Researcher: The target is a DUF35 domain-containing protein from Pseudomonadota: MSTEQPETLPVPPTRLRTPFFMEYPLGLFNGRFSREMRDNGRLMGMVCRHCGFSMLPPQAVCSVCHGENFEDPQWVEMGPEATVAGFMSFNMPFIDTNDLSVQSSAYPVGVLMVDSPGRNAGFLWHYIGETDLSKVHNGMRVRAVFRPEAERKGLMTDILYWEPVRDPATTQGD

The starting nanobody, numbered sequentially along its chain, is: EVQLVESGGGVVQPGGSLRLSCVASRIFFGLLIFAWYRQTPGNQRDWLATIMFDGEAVYADSVKGRFTVSRDNAKNTVYLQMNSLRPEDTALYYCRDIVFGYWGQGTLVTVSS

Computed backbone of the complex, before any changes:
């Protein structure tokens, strides 16, 4: 009979690795986005006033319609749930170039369609909190797991990972 | 990596129609947001239309009512249907992936009498 303590979950890296070189143009609205994550454990994005597109992270110029959103920005809370649109696993360690430490992640990285009251979901790349890849699939629902407030810094790593919510597809009849 | 290839350009008379195609890499196609731009010599690229992953579209005022963007996720293809073409529509037309920012090579449309 096992008396072992529950296994601790793997600790994600201190830096978010993506499958592509991508820049997050946080621009003018970075201050509020960062403070809301740090202080309130929530994602605040913007809805474009011209076309309704959900911008996450928030931006002054909409990448869909090119409309400017400097005046009277339409802030909205996004998430905490999202849909996995695609994912990729990391199978090798990497070296953090800041301190030359070796880090690895057991978590896959997903393209997440974060729920929004605006048109379309906001896109984020982030860890899916599941190490058994056979349980990860497109269309899967996930929820952001924020670090405790004392550990937050106003960075995307304030979210540890996005944990599975449940698989709704098998409980519905015809 | 997203790769985009436009086709369907050519010469057409004023009032005519053309349909442009943009074939994209299969990877992540259903997530991507695509836009069409055009460029005349010596000018910046002008945004024309954007189609979201769910098929909803937004248009620049200059082409609204004349151009229609659509997508076929099964064929990894985005279309731009251009009707009621005018000489000022003569340009090099580009397809762009909004999510990652990649551009196609462009396809030339010439509208001349």
């Amino acid at each position: 009979m096992s008396t072992e303590q529950p296994e601790t979950l793997p600790v994600p890296p201190t830096r978010l690795r993506t499958p592509f070189f991508m820049e997050y143009p946080l621009g003018l609205f970075n201050g509020r986005f960062s403070r809301e994550m740090r202080d309130n454990g929530r994602l605040m994005g913007m809805v474009c006033r011209h076309c309704g597109f959900s911008m996450l992270p928030p931006q002054a110029v909409c990448s869909v319609c090119h409309g400017e959103n400097f005046e009277d920005p339409q802030w909205v809370e996004m998430g905490p749930e999202a849909t996995v649109a695609g994912f990729m696993s990391f199978n090798m360690p990497f070296i953090d170039t800041n301190d030359l430490s070796v880090q690895s992640s057991a978590y896959p990285v997903g393209v997440l369609m974060v729920d929004s009251p605006g048109r379309n979901a906001g896109f984020l790349w982030h860890y899916i909190g599941e190490t058994d890849l056979s349980k990860v699939h497109n269309g899967m629902r996930v929820r952001a797991v924020f670090r405790p407030e004392a550990e937050r810094k106003g960075l995307m790593t304030d979210i540890l990972y996005w944990e599975p919510v449940r698989d709704p597809a098998t409980t519905q009849g015809d | 990596e997203v790769q985009l290839v436009e086709s369907g350009g050519g010469v057409v008379q004023p009032g005519g129609s053309l349909r442009l195609s943009c074939v994209a890499s299969r990877i992540f196609f259903g997530l991507l947001i695509f836009a069409w731009y055009r460029q005349t010599p010596g000018n910046q690229r002008d945004w024309l239309a954007t189609i979201m992953f769910d098929g909803e579209a937004v248009y620049a005022d200059s082409v609204k009512g004349r151009f229609t963007v659509s997508r076929d996720n099964a064929k990894n293809t985005v279309y731009l249907q251009m009707n009621s073409l005018r000489p000022e529509d003569t340009a090099l037309y580009y397809c762009r992936d909004i999510v990652f920012g990649y551009w196609g090579q462009g396809t030339l449309v010439t509208v001349s009498s």

Modeller: All structures and outcomes here come from computation rather than from experiment.

Researcher: Is V58L predicted to make this nanobody a weaker binder of the target?

Modeller: No, predicted binding is about the same, so the mutation is not kept. In the binder's CDR2, V58 rests against target V64, whereas leucine only grazes target V64 and C65. The longer side chain seems to find no better fit.

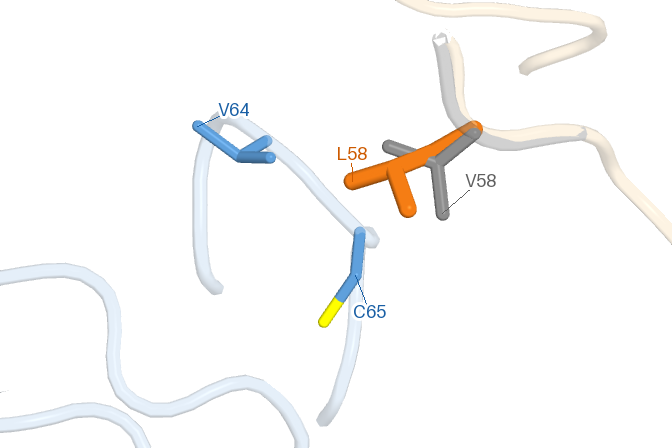
Binder mutation V58L near target V64 and C65, with the old binder overlaid on the new pose, the old side chain gray, the new one orange and target residues blue. Only one of the repeated predictions is pictured each time, with dashes for its possible hydrogen bonds; the text follows the consensus of the predictions, so the two can differ.

Researcher: Suppose I say that F28V with T50F would impair recognition of the target. True?

Modeller: Not true; recognition is predicted to improve, and this variant becomes the parent sequence. In CDR2, T50 touches target V64 and hydrogen-bonds to its backbone, while F50 lies against target C51 and F53. In CDR1, position 28 trades a faint contact with target G86 for one with N138.

The pose also shifts. Framework Y37 now bonds to the target's V64 backbone, framework W47 gains target C51 and V64 while leaving H66, and binder F53 leaves target N120. The new aromatic packing may drive the gain, but neither mutation is tested alone.

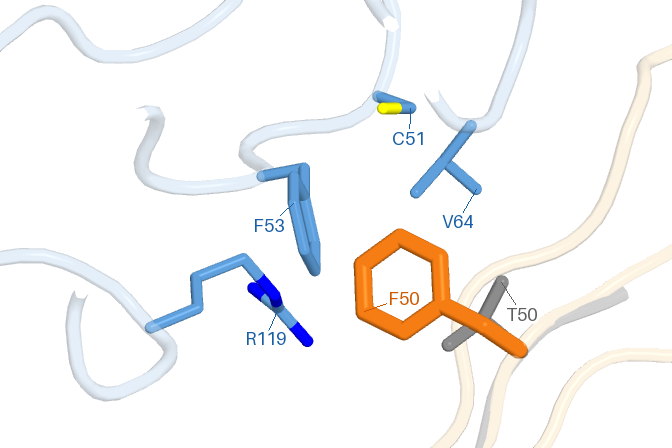
T50F with target C51, F53, V64 and R119, the old binder overlaid on the new pose.

Researcher: Is the variant with L32M and R96L an improvement over the parent sequence?

Modeller: No, it is predicted to be a large step backward, and both mutations are dropped. In the parent sequence, CDR1 residue L32 has no stable target contact, while CDR3 residue R96 hydrogen-bonds to the backbone of target S63. The variant cannot be placed reliably on the target. Leucine's side chain cannot make that bond, which is a plausible cause, though L32M may contribute.

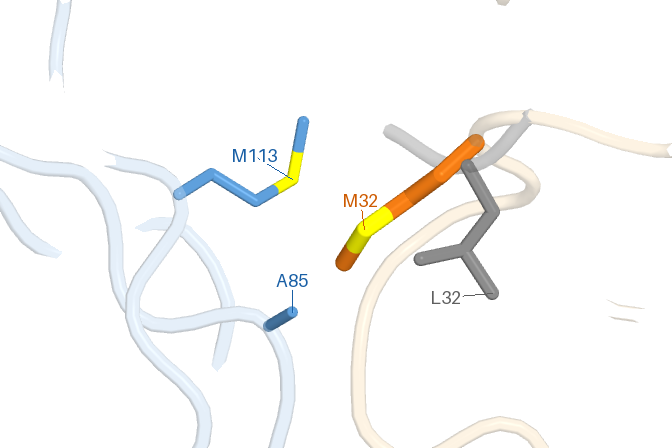
L32M near target A85 and M113, the variant overlaid on the earlier pose.

Researcher: Does A57G weaken predicted binding?

Modeller: Yes, the modelled binding is weaker, so alanine stays. A57 in CDR2 brushes target R119, and glycine makes no lasting contact. The pose moves, binder F50 loses target C51, and binder K64 approaches target R119, bringing positive charges together. Glycine's flexibility may unsettle this stretch of CDR2.

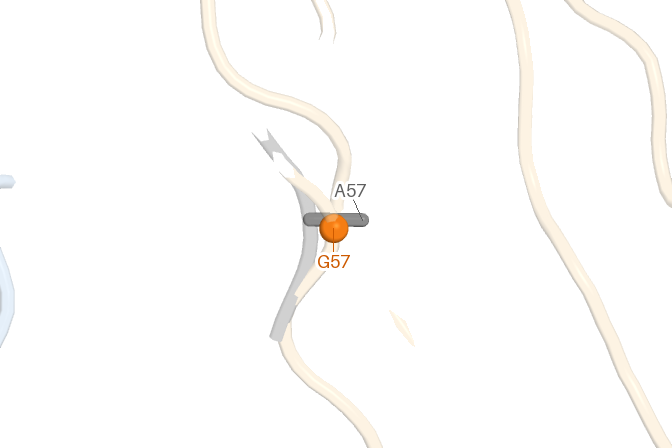
A57G, the old binder overlaid on the new pose, with no target residue close enough to draw.

Researcher: Is it true that I98Y would impair recognition?

Modeller: True, recognition is predicted to suffer, and isoleucine is retained. I98 in CDR3 sits against target F53 and V64. Tyrosine keeps both, reaches target F123 and hydrogen-bonds to target S63. These added contacts do not explain the decline, though the bulkier ring may be harder to accommodate.

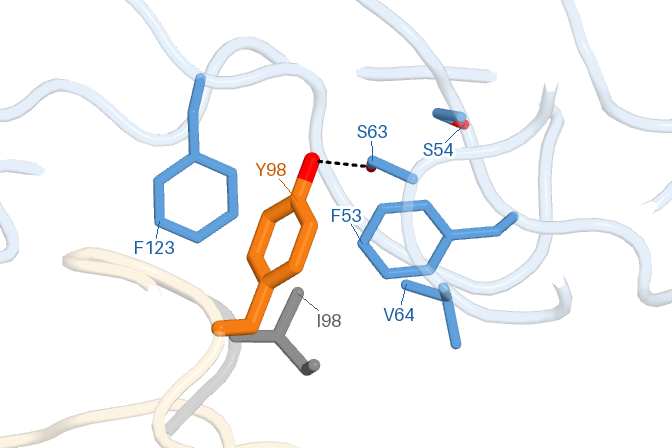
I98Y among target F53, S54, S63, V64 and F123.

Researcher: Does the L32I variant improve on the parent sequence?

Modeller: No, it is predicted to be on par, and L32 stays. Neither side chain holds a steady contact with the target from this CDR1 position, so rearranging its branches probably changes little at the interface.

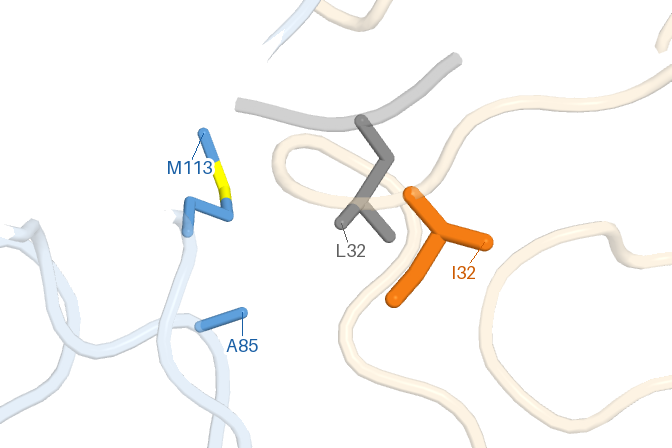
L32I near target A85 and M113.

Researcher: On the present parent sequence, does V58L make a weaker binder?

Modeller: Yes, it is predicted to be weaker and is set aside. Binder V58 now lies against target C51 and R119, and leucine keeps only R119. The same mutation is neutral in the starting design, which suggests that the shifted pose changes what fits here.

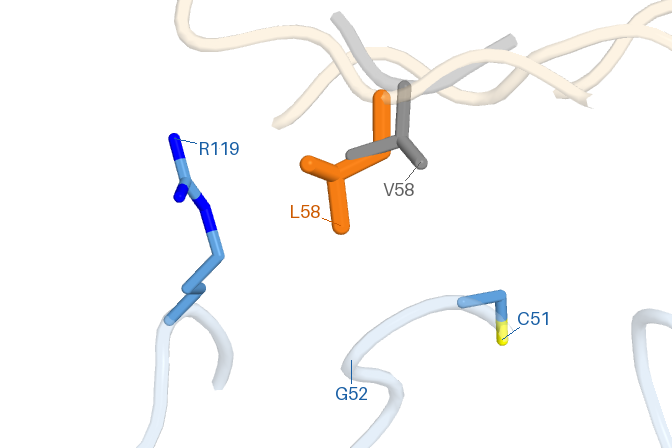
V58L beside target C51, G52 and R119.

Researcher: Take the claim that V99I would impair recognition. Does it hold?

Modeller: It does not; predicted recognition stays steady, and V99 remains. This CDR3 valine touches target F123. Isoleucine adds target V111, and binder L31 picks up target N138, but the extra packing brings no clear advantage.

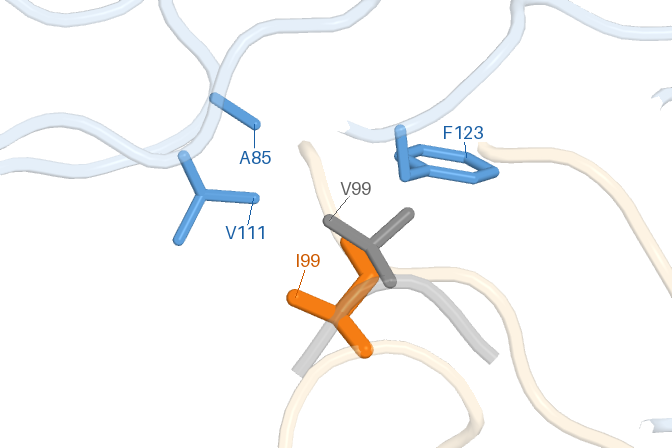
V99I with target A85, V111 and F123.

Researcher: Is the V58N variant an improvement for binding the target?

Modeller: Yes, it is a predicted improvement and becomes the parent sequence. Binder position 58 gives up packing against target C51 and R119 for a hydrogen bond to the C51 backbone. A short polar amide appears to suit this accessible backbone better than valine or leucine, whose side chains cannot form hydrogen bonds.

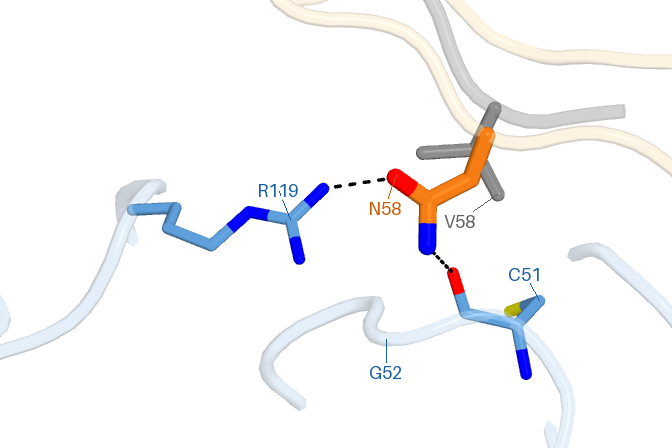
V58N beside target C51, G52 and R119.

Researcher: Does M52Q make the nanobody a weaker binder?

Modeller: No, a stronger one by prediction, and the mutation is carried forward. M52 in CDR2 leans on target N120, while glutamine only skims it in this model. That lighter contact does not explain the gain, although an amide may be more comfortable than methionine beside a polar target loop.

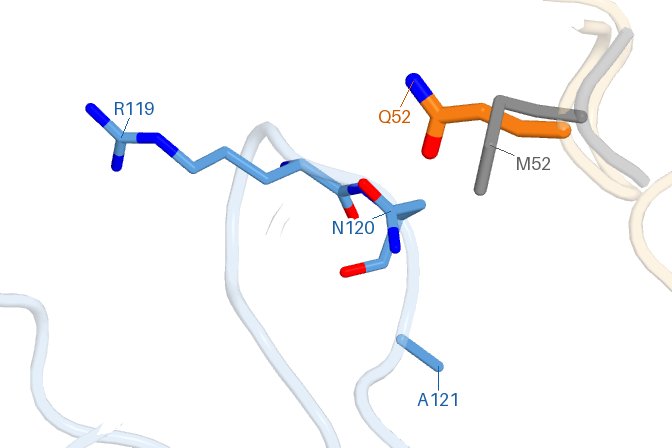
M52Q next to target R119, N120 and A121.

Researcher: R96M would impair recognition of the target: true or not?

Modeller: True, modelled recognition is impaired, so arginine stays. Binder R96 donates a hydrogen bond to the backbone of target S63, while methionine finds no stable partner. With this position changed alone, the result suggests that a long side chain is not enough and that arginine's charged, hydrogen-bonding tip matters.

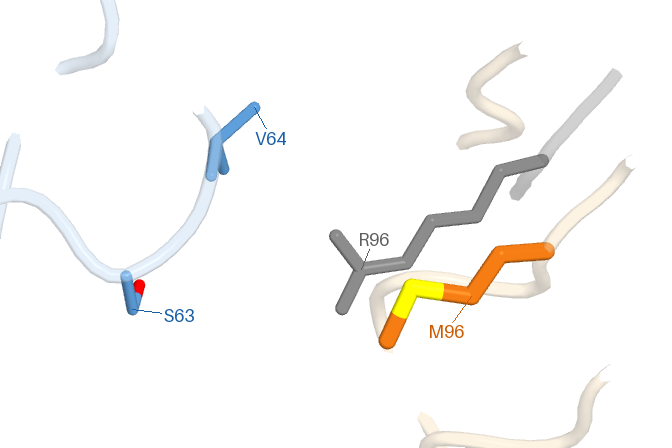
R96M near target S63 and V64.

Researcher: Is the F50N variant better than the parent sequence at binding?

Modeller: No, the prediction is a step backward, and F50 is retained. The binder's ring covers target C51, G52, F53 and N120. Asparagine replaces that with a hydrogen bond to the target's C51 backbone. Binder N58 gains packing with target C51, but binder W47 loses target V64. The bond apparently cannot make up for broad aromatic contact, so the residue that helps at position 58 does not help here.

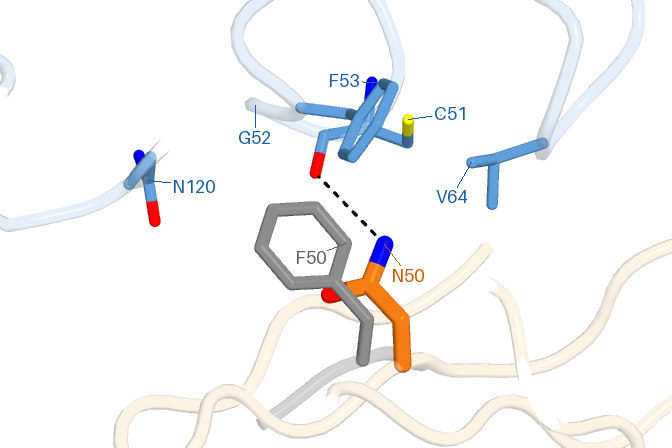
F50N with target C51, G52, F53, V64 and N120.

Researcher: Does F53S in the binder weaken its predicted hold on the target?

Modeller: No, the hold is predicted to strengthen, and this variant becomes the parent sequence. Neither phenylalanine nor serine at this CDR2 position keeps a contact with the target, so the contacts offer no explanation. Removing an unused hydrophobic ring might favor the loop's conformation, but that is conjecture.

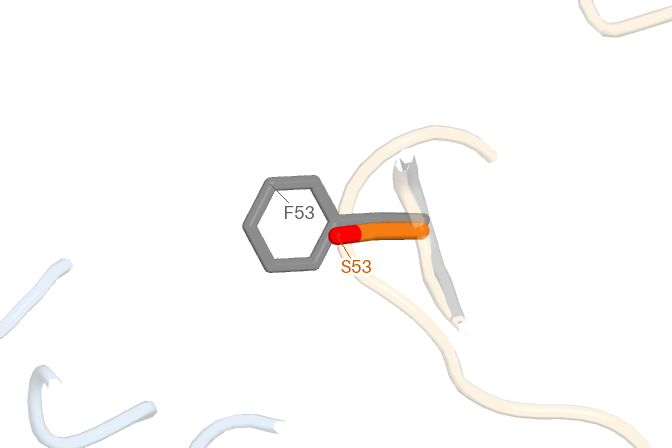
Binder mutation F53S, with no target residue near enough to draw.

Researcher: Would it be true to say that R26Y impairs recognition?

Modeller: Not true; computed recognition holds steady, and R26 stays. Neither residue engages the target consistently from this CDR1 position. Elsewhere, binder F50 picks up target N120, with no evident benefit.

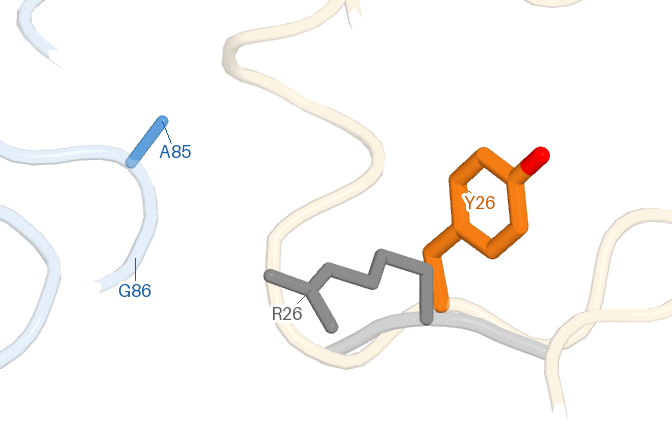
R26Y near target A85 and G86.

Researcher: Is the V28A variant an advance on the parent sequence?

Modeller: No, predicted binding is level, so valine remains. Binder V28 touches target A85 and N138, while alanine keeps only N138. That contact with target A85 therefore looks dispensable.

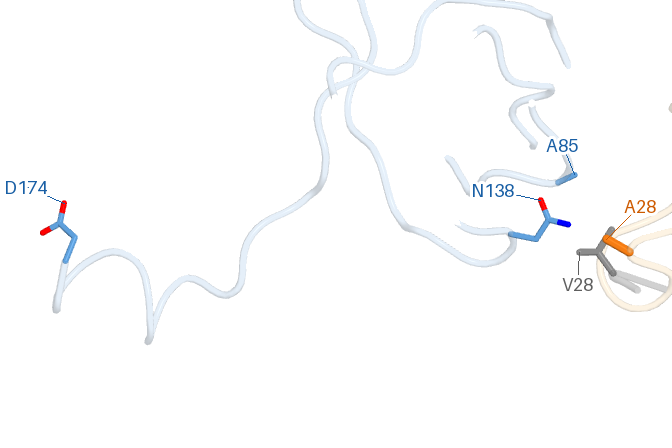
V28A with target A85, N138 and D174.

Researcher: Do Q52M and V99L together make a weaker binder?

Modeller: Yes, weaker in the prediction, and neither is kept. In the current parent sequence, binder Q52 touches target N120 and hydrogen-bonds to its backbone. Methionine lies against target R119 and N120 without that bond. Binder V99 meets target M113 and F123, and leucine adds V111, while neighboring binder I98 loses target F123. The earlier gain from M52Q makes its reversal a likely contributor, but the effect of V99L is not isolated.

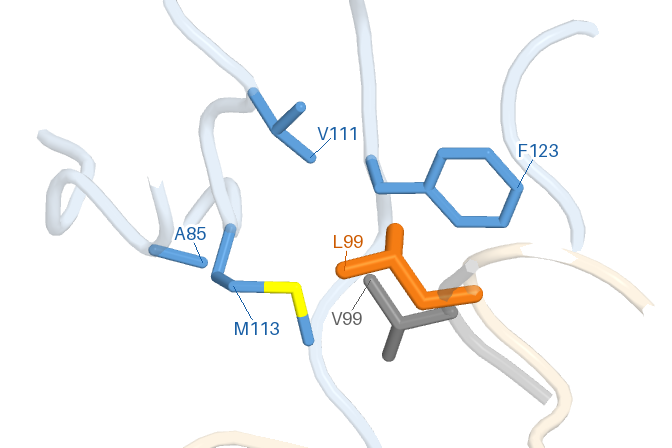
V99L among target A85, V111, M113 and F123.

Researcher: Suppose I say that I98D would impair recognition. True?

Modeller: True, predicted recognition is severely impaired, and I98 stays. The binder's isoleucine nestles against target F53, V64 and F123, whereas the aspartate variant has no dependable bound arrangement. Burying a negative charge among those hydrophobic side chains would probably be costly.

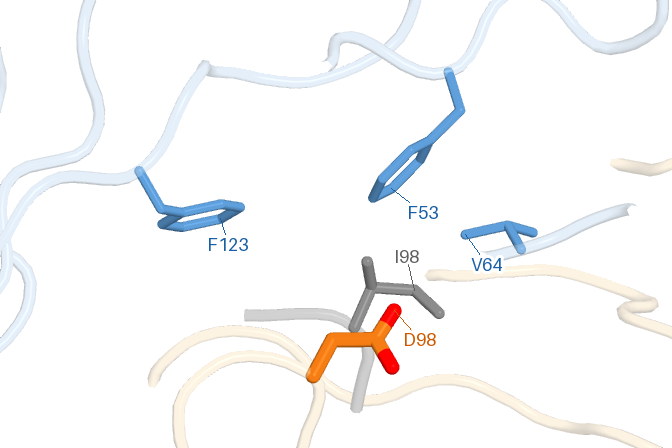
I98D with target F53, V64 and F123.

Researcher: Which design comes out best overall?

Modeller: The one carrying F28V, T50F, M52Q, F53S and V58N. It is predicted to bind far better than the starting nanobody, and its interface is modelled with confidence.

Its sequence is: EVQLVESGGGVVQPGGSLRLSCVASRIVFGLLIFAWYRQTPGNQRDWLAFIQSDGEANYADSVKGRFTVSRDNAKNTVYLQMNSLRPEDTALYYCRDIVFGYWGQGTLVTVSS

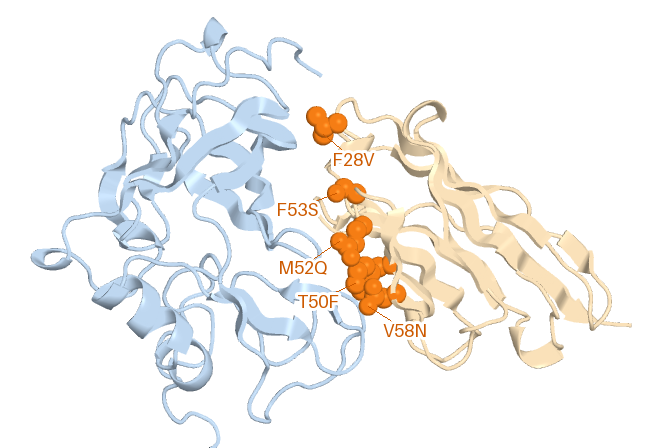
The whole final complex, with the target pale blue, the binder pale orange and side chains that differ from the start as orange spheres.

Researcher: What does this target want from a binder?

Modeller: The predictions favor hydrophobic packing supported by hydrogen bonds to the target's backbone. On the binder, that means an aromatic ring at position 50 over target C51, G52 and F53, and a branched hydrophobic residue at 98 against target F53, V64 and F123. Binder L31, I33, W47, V99 and F100 extend the packing, though of these only V99 is varied.

Polar side chains are favored where they reach backbone: binder N58 to target C51, Q52 to target N120 and R96 to target S63. Framework Y37 does the same with target V64, but no replacement is tried. Serine is preferred to phenylalanine at binder position 53, while positions 26, 28, 32 and 99 tolerate the single mutations tried.

The predictions argue against aspartate or tyrosine at binder position 98, asparagine at 50, glycine at 57, and hydrophobic replacements for the hydrogen-bonding residues at 52, 58 and 96. They favor matching each side chain to the surface it faces over simply adding contacts.